Interviewer: What surface does the binder cover on this target, a Stage 0 sporulation protein A homolog from Eubacteriales?

Designer: Mainly the face of a helix and its neighbouring loops, with a hydrophobic middle and polar edges. Every structure and outcome here is a prediction, and none rests on a binding measurement.

Interviewer: The target sequence is: MRVLVIDDDIVYRNGISIAAKNRKWQPVACKDIETAKQIIQSEPPDLIISDCLLYDETVIDLLHWMKMQNIAIPVIAVSASDDESLPDKVIKCGARNFYDKLDFNLSKIYEELEKWKV

The starting minibinder is: NNEEELEELREMKELIERFIYYLRKGLSQDKPVLVHLDVPDDEDHEVETSRREAEYALKILEEALEEVEEEIEELEQ

Backbone model:
Amino acid sequence: MRVLVIDDDIVYRNGISIAAKNRKWQPVACKDIETAKQIIQSEPPDLIISDCLLYDETVIDLLHWMKMQNIAIPVIAVSASDDESLPDKVIKCGARNFYDKLDFNLSKIYEELEKWKV
Amino acid sequence: NNEEELEELREMKELIERFIYYLRKGLSQDKPVLVHLDVPDDEDHEVETSRREAEYALKILEEALEEVEEEIEELEQ
């Protein structure tokens, strides 16, 4: 399974990529949405794991762009933000699920993948 | 074959253990959190991150370590 990881923190990005490799997944990581769009168009992943707040943009910007491009790749949003309205906003924009980064790990995705039939 | 898979898993385990070691070392110090990343040809490559991001990465890697250890154990039986 190819996984695109979008996070601007190099330590977290490396940590989650190693965990994905451990599961025999094929991670590709980038730090911003512009690079993510290029990857999605040239070598579409099977799953996207994205930080919600990415410097000047948000995962909502990515979700909107994907909808305009008719791209249906499942997106899991993760966030360190305390904004209580963020989970609902992201789900309404098309994310498959939302996790607080403190509670997130790749085992939580396994049961969700069965539901999505990815 | 199991021998080749075991070698890959042990290499992955060592990589995860080293990353966890550097995360814990960085978290044990005052700010900023400095985490050593293994980069070929540069043993002193350190990057700055926040305490929260280091803790998030640590949690991810601790679970990954448990998973690789379970896989090794299964193959060694």

How do they meet?

Designer: The binder's first helix lies against the target's Ile18 and Asn22, and its strands cover Ile10 and Val11. Its second helix runs from the target's Asp9 past Tyr12 to Arg23. Each variant is compared with the parent, the best design so far.

Interviewer: What does Glu63Asp do to the binder?

Designer: Predicted binding is about the same. In the second helix, Glu63 hydrogen-bonds to the target's Asn105 and Ser107. The shorter aspartate keeps only Asn105, at no evident cost. The parent stays.

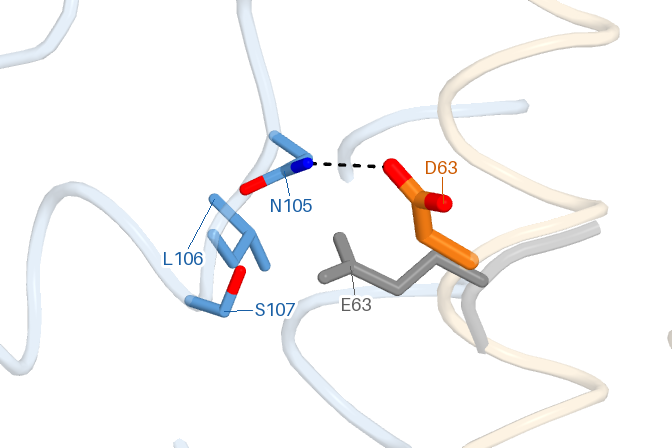
Glu63Asp near target Asn105, Leu106 and Ser107, with the old side chain gray, the new one orange and target residues blue. In every panel, a dashed line is a polar contact in that particular model; some don't hold up in repeat predictions, and the text doesn't count them.

Interviewer: And Ala57Glu, in the same helix?

Designer: Computed binding goes down sharply, and no reliable pose emerges. Ala57 nestles against the target's Val11 and Tyr12, a greasy spot where glutamate probably brings too much bulk and a poorly solvated charge.

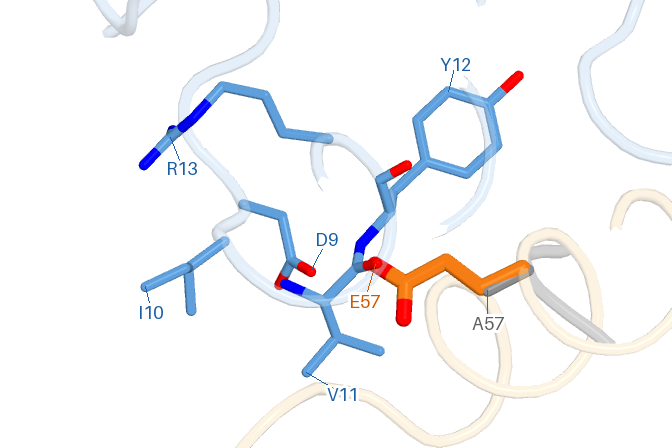
Ala57Glu, overlaid on the parent's pose, with target Asp9 through Arg13.

Interviewer: What about Arg52Lys?

Designer: The prediction hardly moves. Arg52, also in the second helix, only grazes the target's Ala80, and lysine makes no lasting contact, so there seems little to lose.

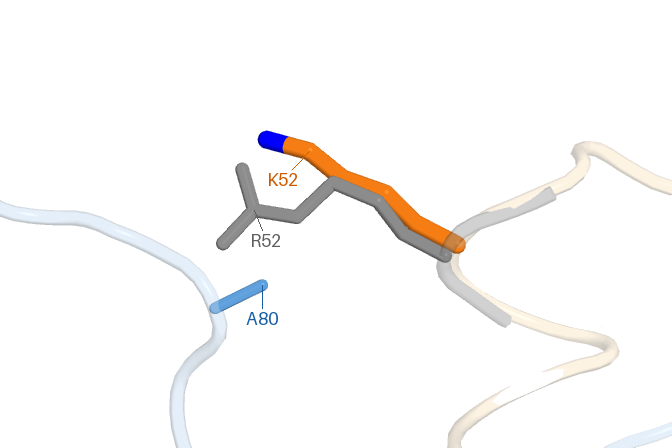
Arg52Lys beside target Ala80.

Interviewer: How does Asp44Asn/Glu53Asp fare?

Designer: It comes out level with the parent. Binder position 44, in a loop, has no stable target contact either way. At 53, in the second helix, aspartate keeps glutamate's salt bridge to the target's Lys101 but still sits near the acidic Asp7 and Asp9. Attraction and repulsion probably both persist.

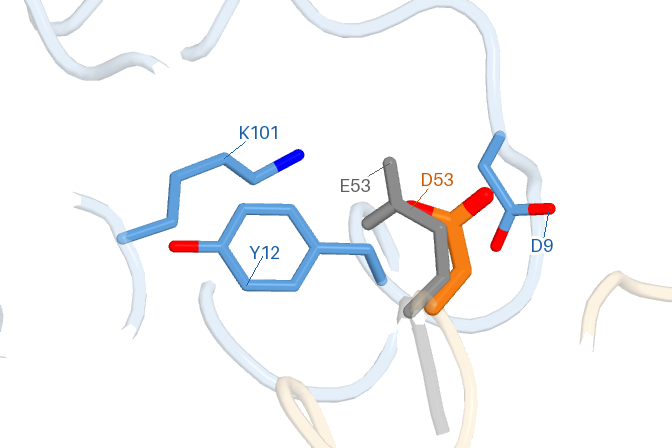
Glu53Asp with target Asp9, Tyr12 and Lys101.

Interviewer: And Glu67Tyr?

Designer: That variant is predicted to bind more tightly, and becomes the parent. Glu67, farther along the second helix, forms a salt bridge with the target's Arg23. Tyrosine rests against that arginine instead, while the binder's Glu63 takes over the salt bridge. Aromatic rings pair well with arginine, so the design plausibly gains packing while keeping the charge pair.

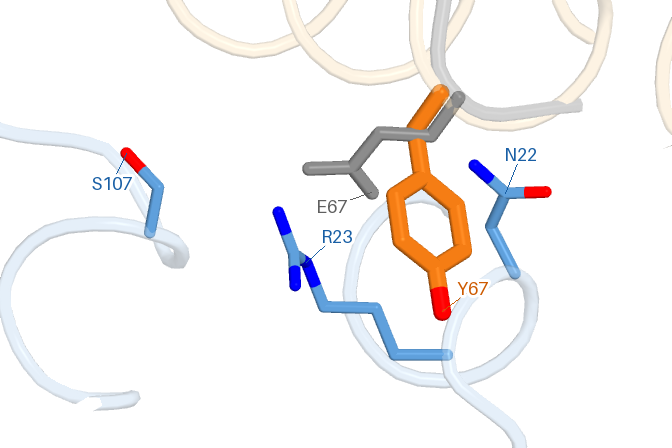
Glu67Tyr with target Asn22, Arg23 and Ser107.

Interviewer: What happens with Val47Asp/Glu53Leu?

Designer: Predicted binding is far weaker, with no trustworthy placement of the binder. Val47, on the second strand, covers the target's Ile10, which a charged group would suit poorly. Leucine at 53 cannot pair with the target's Lys101 and would put a greasy group among acids. Either mutation could be responsible.

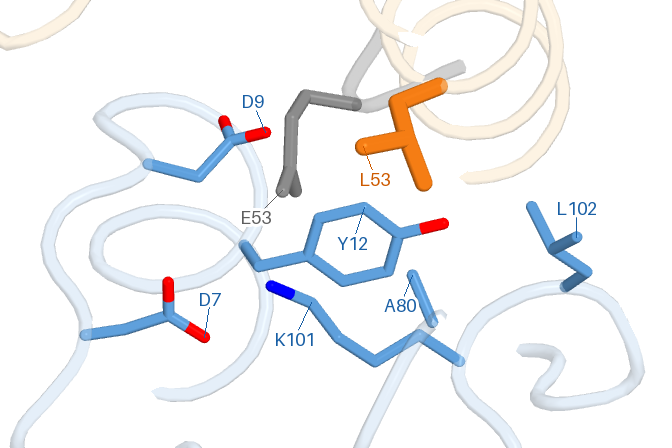
Glu53Leu with target Asp7, Asp9, Tyr12, Ala80, Lys101 and Leu102.

Interviewer: And Ala57Leu/Leu61Phe?

Designer: It falls far behind in the prediction, and its pose is uncertain. In the parent, Ala57 meets the target's Val11 and Tyr12, while Leu61, a turn along, meets Gly15 and Ile18. Both replacements are hydrophobic but larger, so crowding is a likely cause, though their effects cannot be separated.

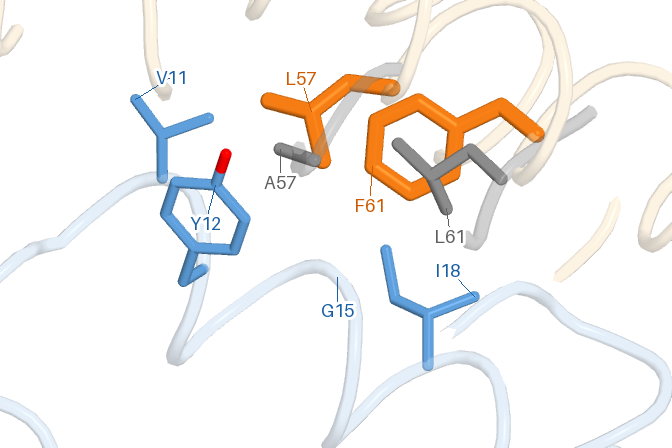
Ala57Leu/Leu61Phe with target Val11, Tyr12, Gly15 and Ile18.

Interviewer: What does Glu63Gln give?

Designer: Essentially unchanged computed binding. Glutamine trades the salt bridge with the target's Arg23 for hydrogen bonds to Arg23 and Ser107, and still lies against Asn105. A neutral polar group apparently serves as well, and Glu63 stays.

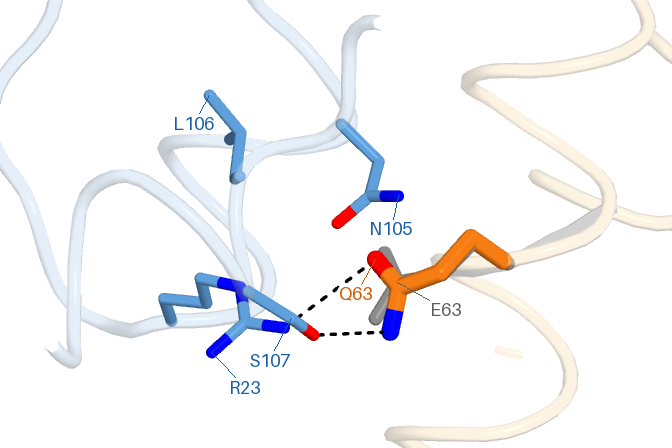
Glu63Gln with target Arg23, Asn105, Leu106 and Ser107.

Interviewer: How about Glu63Arg/Tyr67Gln?

Designer: This is expected to be a much weaker binder. Arg63 hydrogen-bonds to the target's backbone at Leu102 and Phe104, and Gln67 to Arg23, but the salt bridge and ring packing on Arg23 both disappear. The new bonds apparently cannot compensate, and a positive charge near Arg23 may add to the cost.

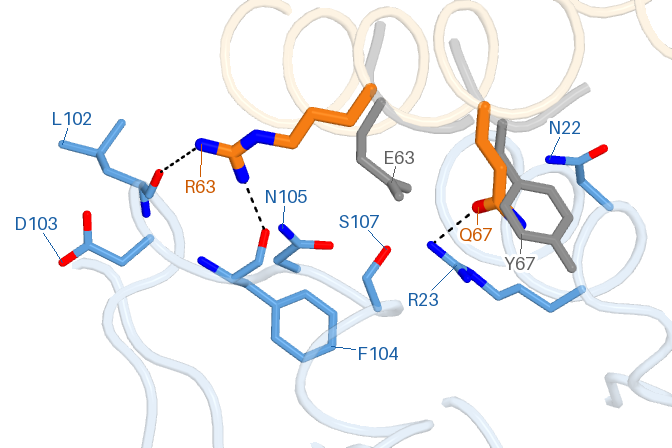
Glu63Arg/Tyr67Gln with target Asn22, Arg23, Leu102 through Asn105, and Ser107.

Interviewer: And Tyr67Pro?

Designer: Computed binding goes down a long way. Proline loses the tyrosine's hold on the target's Arg23, and the binder's Glu63 loses its salt bridge too. Lacking a backbone amide hydrogen, proline may also distort the helix.

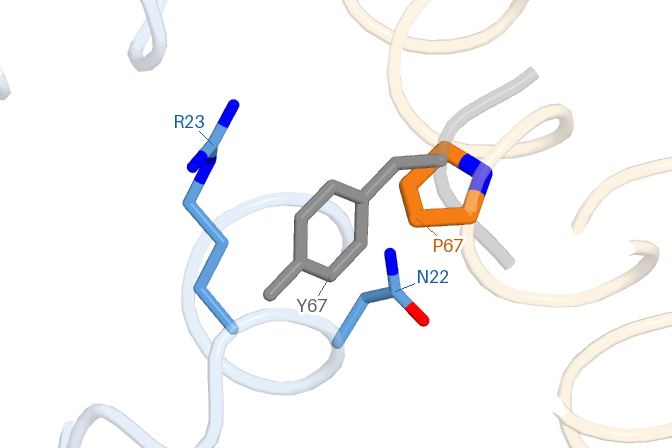
Tyr67Pro with target Asn22 and Arg23.

Interviewer: What about Ala57Arg?

Designer: It is predicted to bind far more weakly, and the complex has no dependable arrangement. Since glutamate fares similarly, the space beside the target's Val11 and Tyr12 seems to exclude long, charged side chains of either sign.

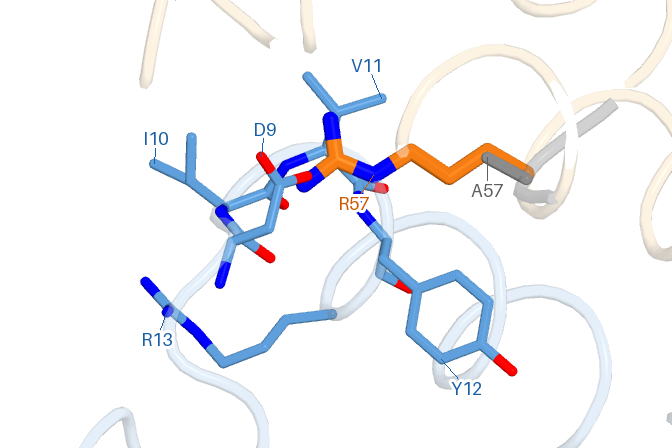
Ala57Arg, superimposed on the parent's pose, with target Asp9 through Arg13.

Interviewer: Where does Arg52Trp/Glu63Phe land?

Designer: Behind the parent in the prediction. Trp52 finds no consistent partner, where arginine only brushes the target's Ala80. Phe63 still touches the target's Asn105 but cannot form the salt bridge to Arg23. That loss is a plausible cause, though the tryptophan may contribute.

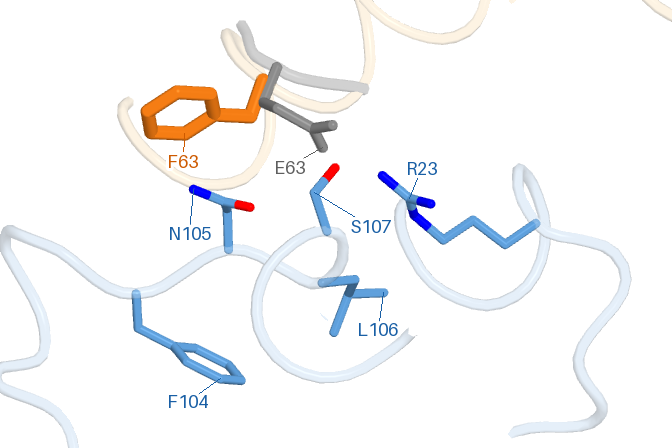
Glu63Phe with target Arg23 and Phe104 through Ser107.

Interviewer: And Leu15Met/Tyr56Arg?

Designer: Predicted binding is weaker. Met15, in the first helix, touches the target's Ile18 as leucine does. Arg56, in the second, keeps tyrosine's neighbours on the target: Tyr12, Ala80, Lys101 and Leu102. Those contacts don't explain the drop. Perhaps a ring fits better than a positive charge beside Lys101, but neither mutation is tested alone.

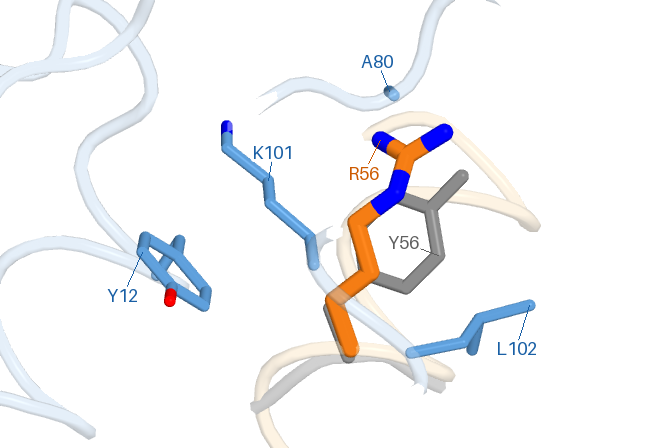
Tyr56Arg with target Tyr12, Ala80, Lys101 and Leu102.

Interviewer: What comes of Glu53Ser/Glu63Asp?

Designer: Computed binding goes up, and both mutations pass into the new parent. Ser53 gives up the salt bridge to the target's Lys101, but removes a negative charge near Asp7, Asp9 and Asp51 and hydrogen-bonds to Asp9. Asp63 keeps the Arg23 salt bridge and adds hydrogen bonds to the side chain and backbone of the target's Ser107. Glu63Asp alone makes little difference in the starting design, which hints that serine matters, but that design lacks Tyr67, so the credit stays with the pair.

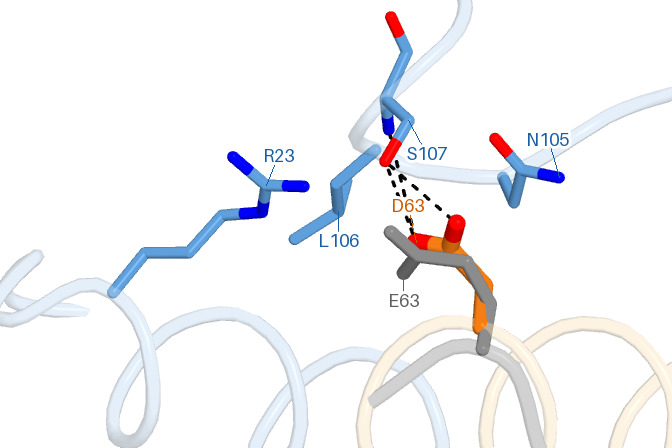
Glu63Asp with target Arg23, Asn105, Leu106 and Ser107.

Interviewer: And Thr49Arg?

Designer: The variant is expected to be a weaker binder. Thr49, on the second strand, hydrogen-bonds to the target's Asp9 and touches Val11. Arginine keeps only Val11, forming no salt bridge despite its charge. Other contacts go too, including the binder's Val47 against the target's Ile10, suggesting that the long side chain disturbs the fit.

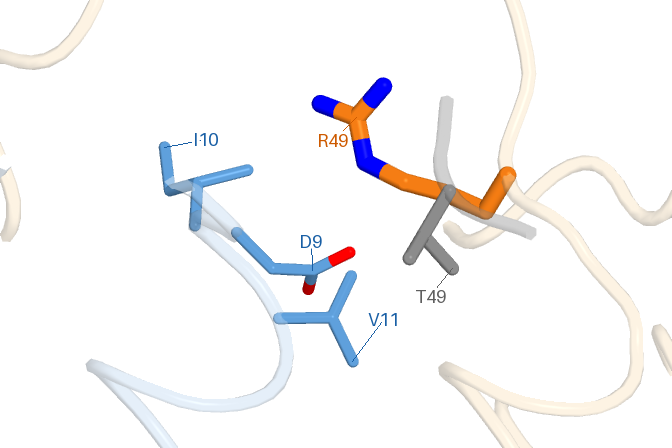
Thr49Arg with target Asp9, Ile10 and Val11.

Interviewer: What does Val47Tyr do?

Designer: It ties with the parent in the prediction. Tyrosine covers the target's Ile10 as valine does, so there seems to be room. However, the binder's Ser53 loses its hydrogen bond to Asp9 and Ala57 its contact with Val11, perhaps offsetting any benefit. Valine stays.

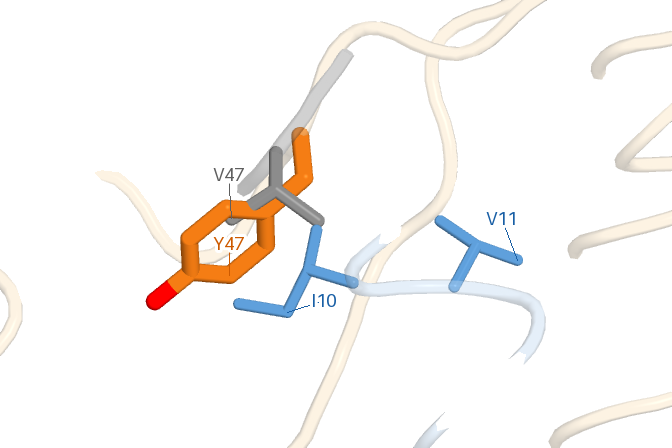
Val47Tyr with target Ile10 and Val11.

Interviewer: And Ala57Val?

Designer: Predicted binding holds roughly steady. Valine keeps alanine's contacts with the target's Val11 and Tyr12, although the binder's Leu61 slips off Ile18. The site apparently tolerates a modest hydrophobic enlargement without rewarding it, so the parent keeps alanine.

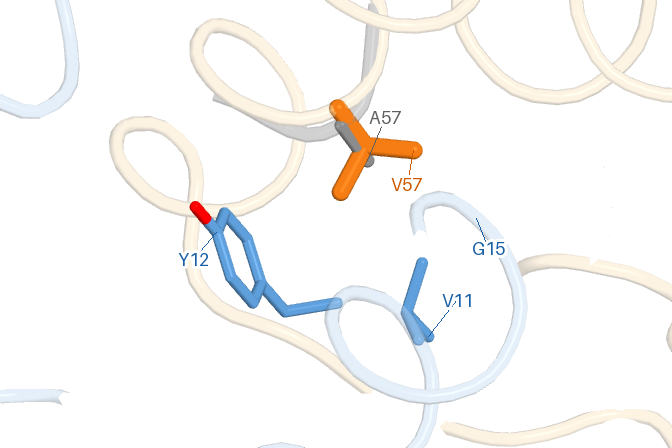
Ala57Val with target Val11, Tyr12 and Gly15.

Interviewer: Which design is best overall?

Designer: The one carrying Glu53Ser/Glu63Asp/Glu67Tyr. It is predicted to bind much more tightly than the start, with a confidently modelled interface. Its sequence is: NNEEELEELREMKELIERFIYYLRKGLSQDKPVLVHLDVPDDEDHEVETSRRSAEYALKILEDALEYVEEEIEELEQ

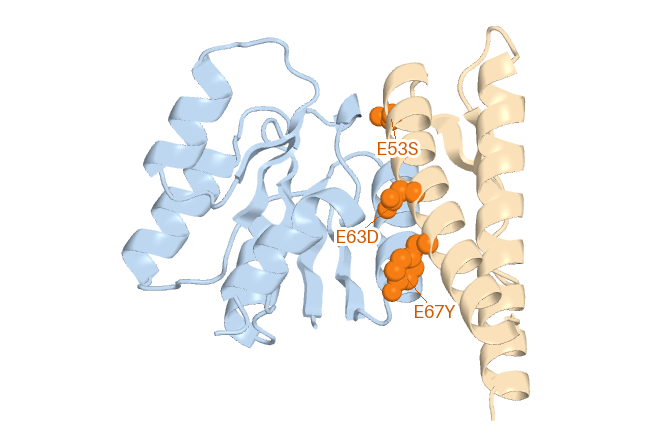
The whole final complex, with the target pale blue, the binder pale orange and the side chains that differ from the start as orange spheres.

Interviewer: What does this target want from a binder?

Designer: The predictions favor a snug hydrophobic centre. The binder's Phe19, Tyr56, Ile60 and Leu61 cover the target's Val11, Tyr12, Gly15, Ile18 and nearby loops, though none is mutated alone. Binder position 57 suits a small nonpolar residue, alanine or valine, while 47 accepts valine or tyrosine over the target's Ile10.

At the edges, they favor small hydroxyl-bearing residues at binder positions 49 and 53, facing the target's Asp9. Around the target's Arg23 and Ser107, they favor tyrosine at binder position 67 and an acid at 63, where glutamine also serves.

They argue against long, charged side chains at 57, arginine at 49 and proline at 67. With less certainty, because these come in pairs, they also discourage enlarging 57 and 61 together, an acid at 47, leucine at 53, arginine at 56, and arginine or phenylalanine at 63.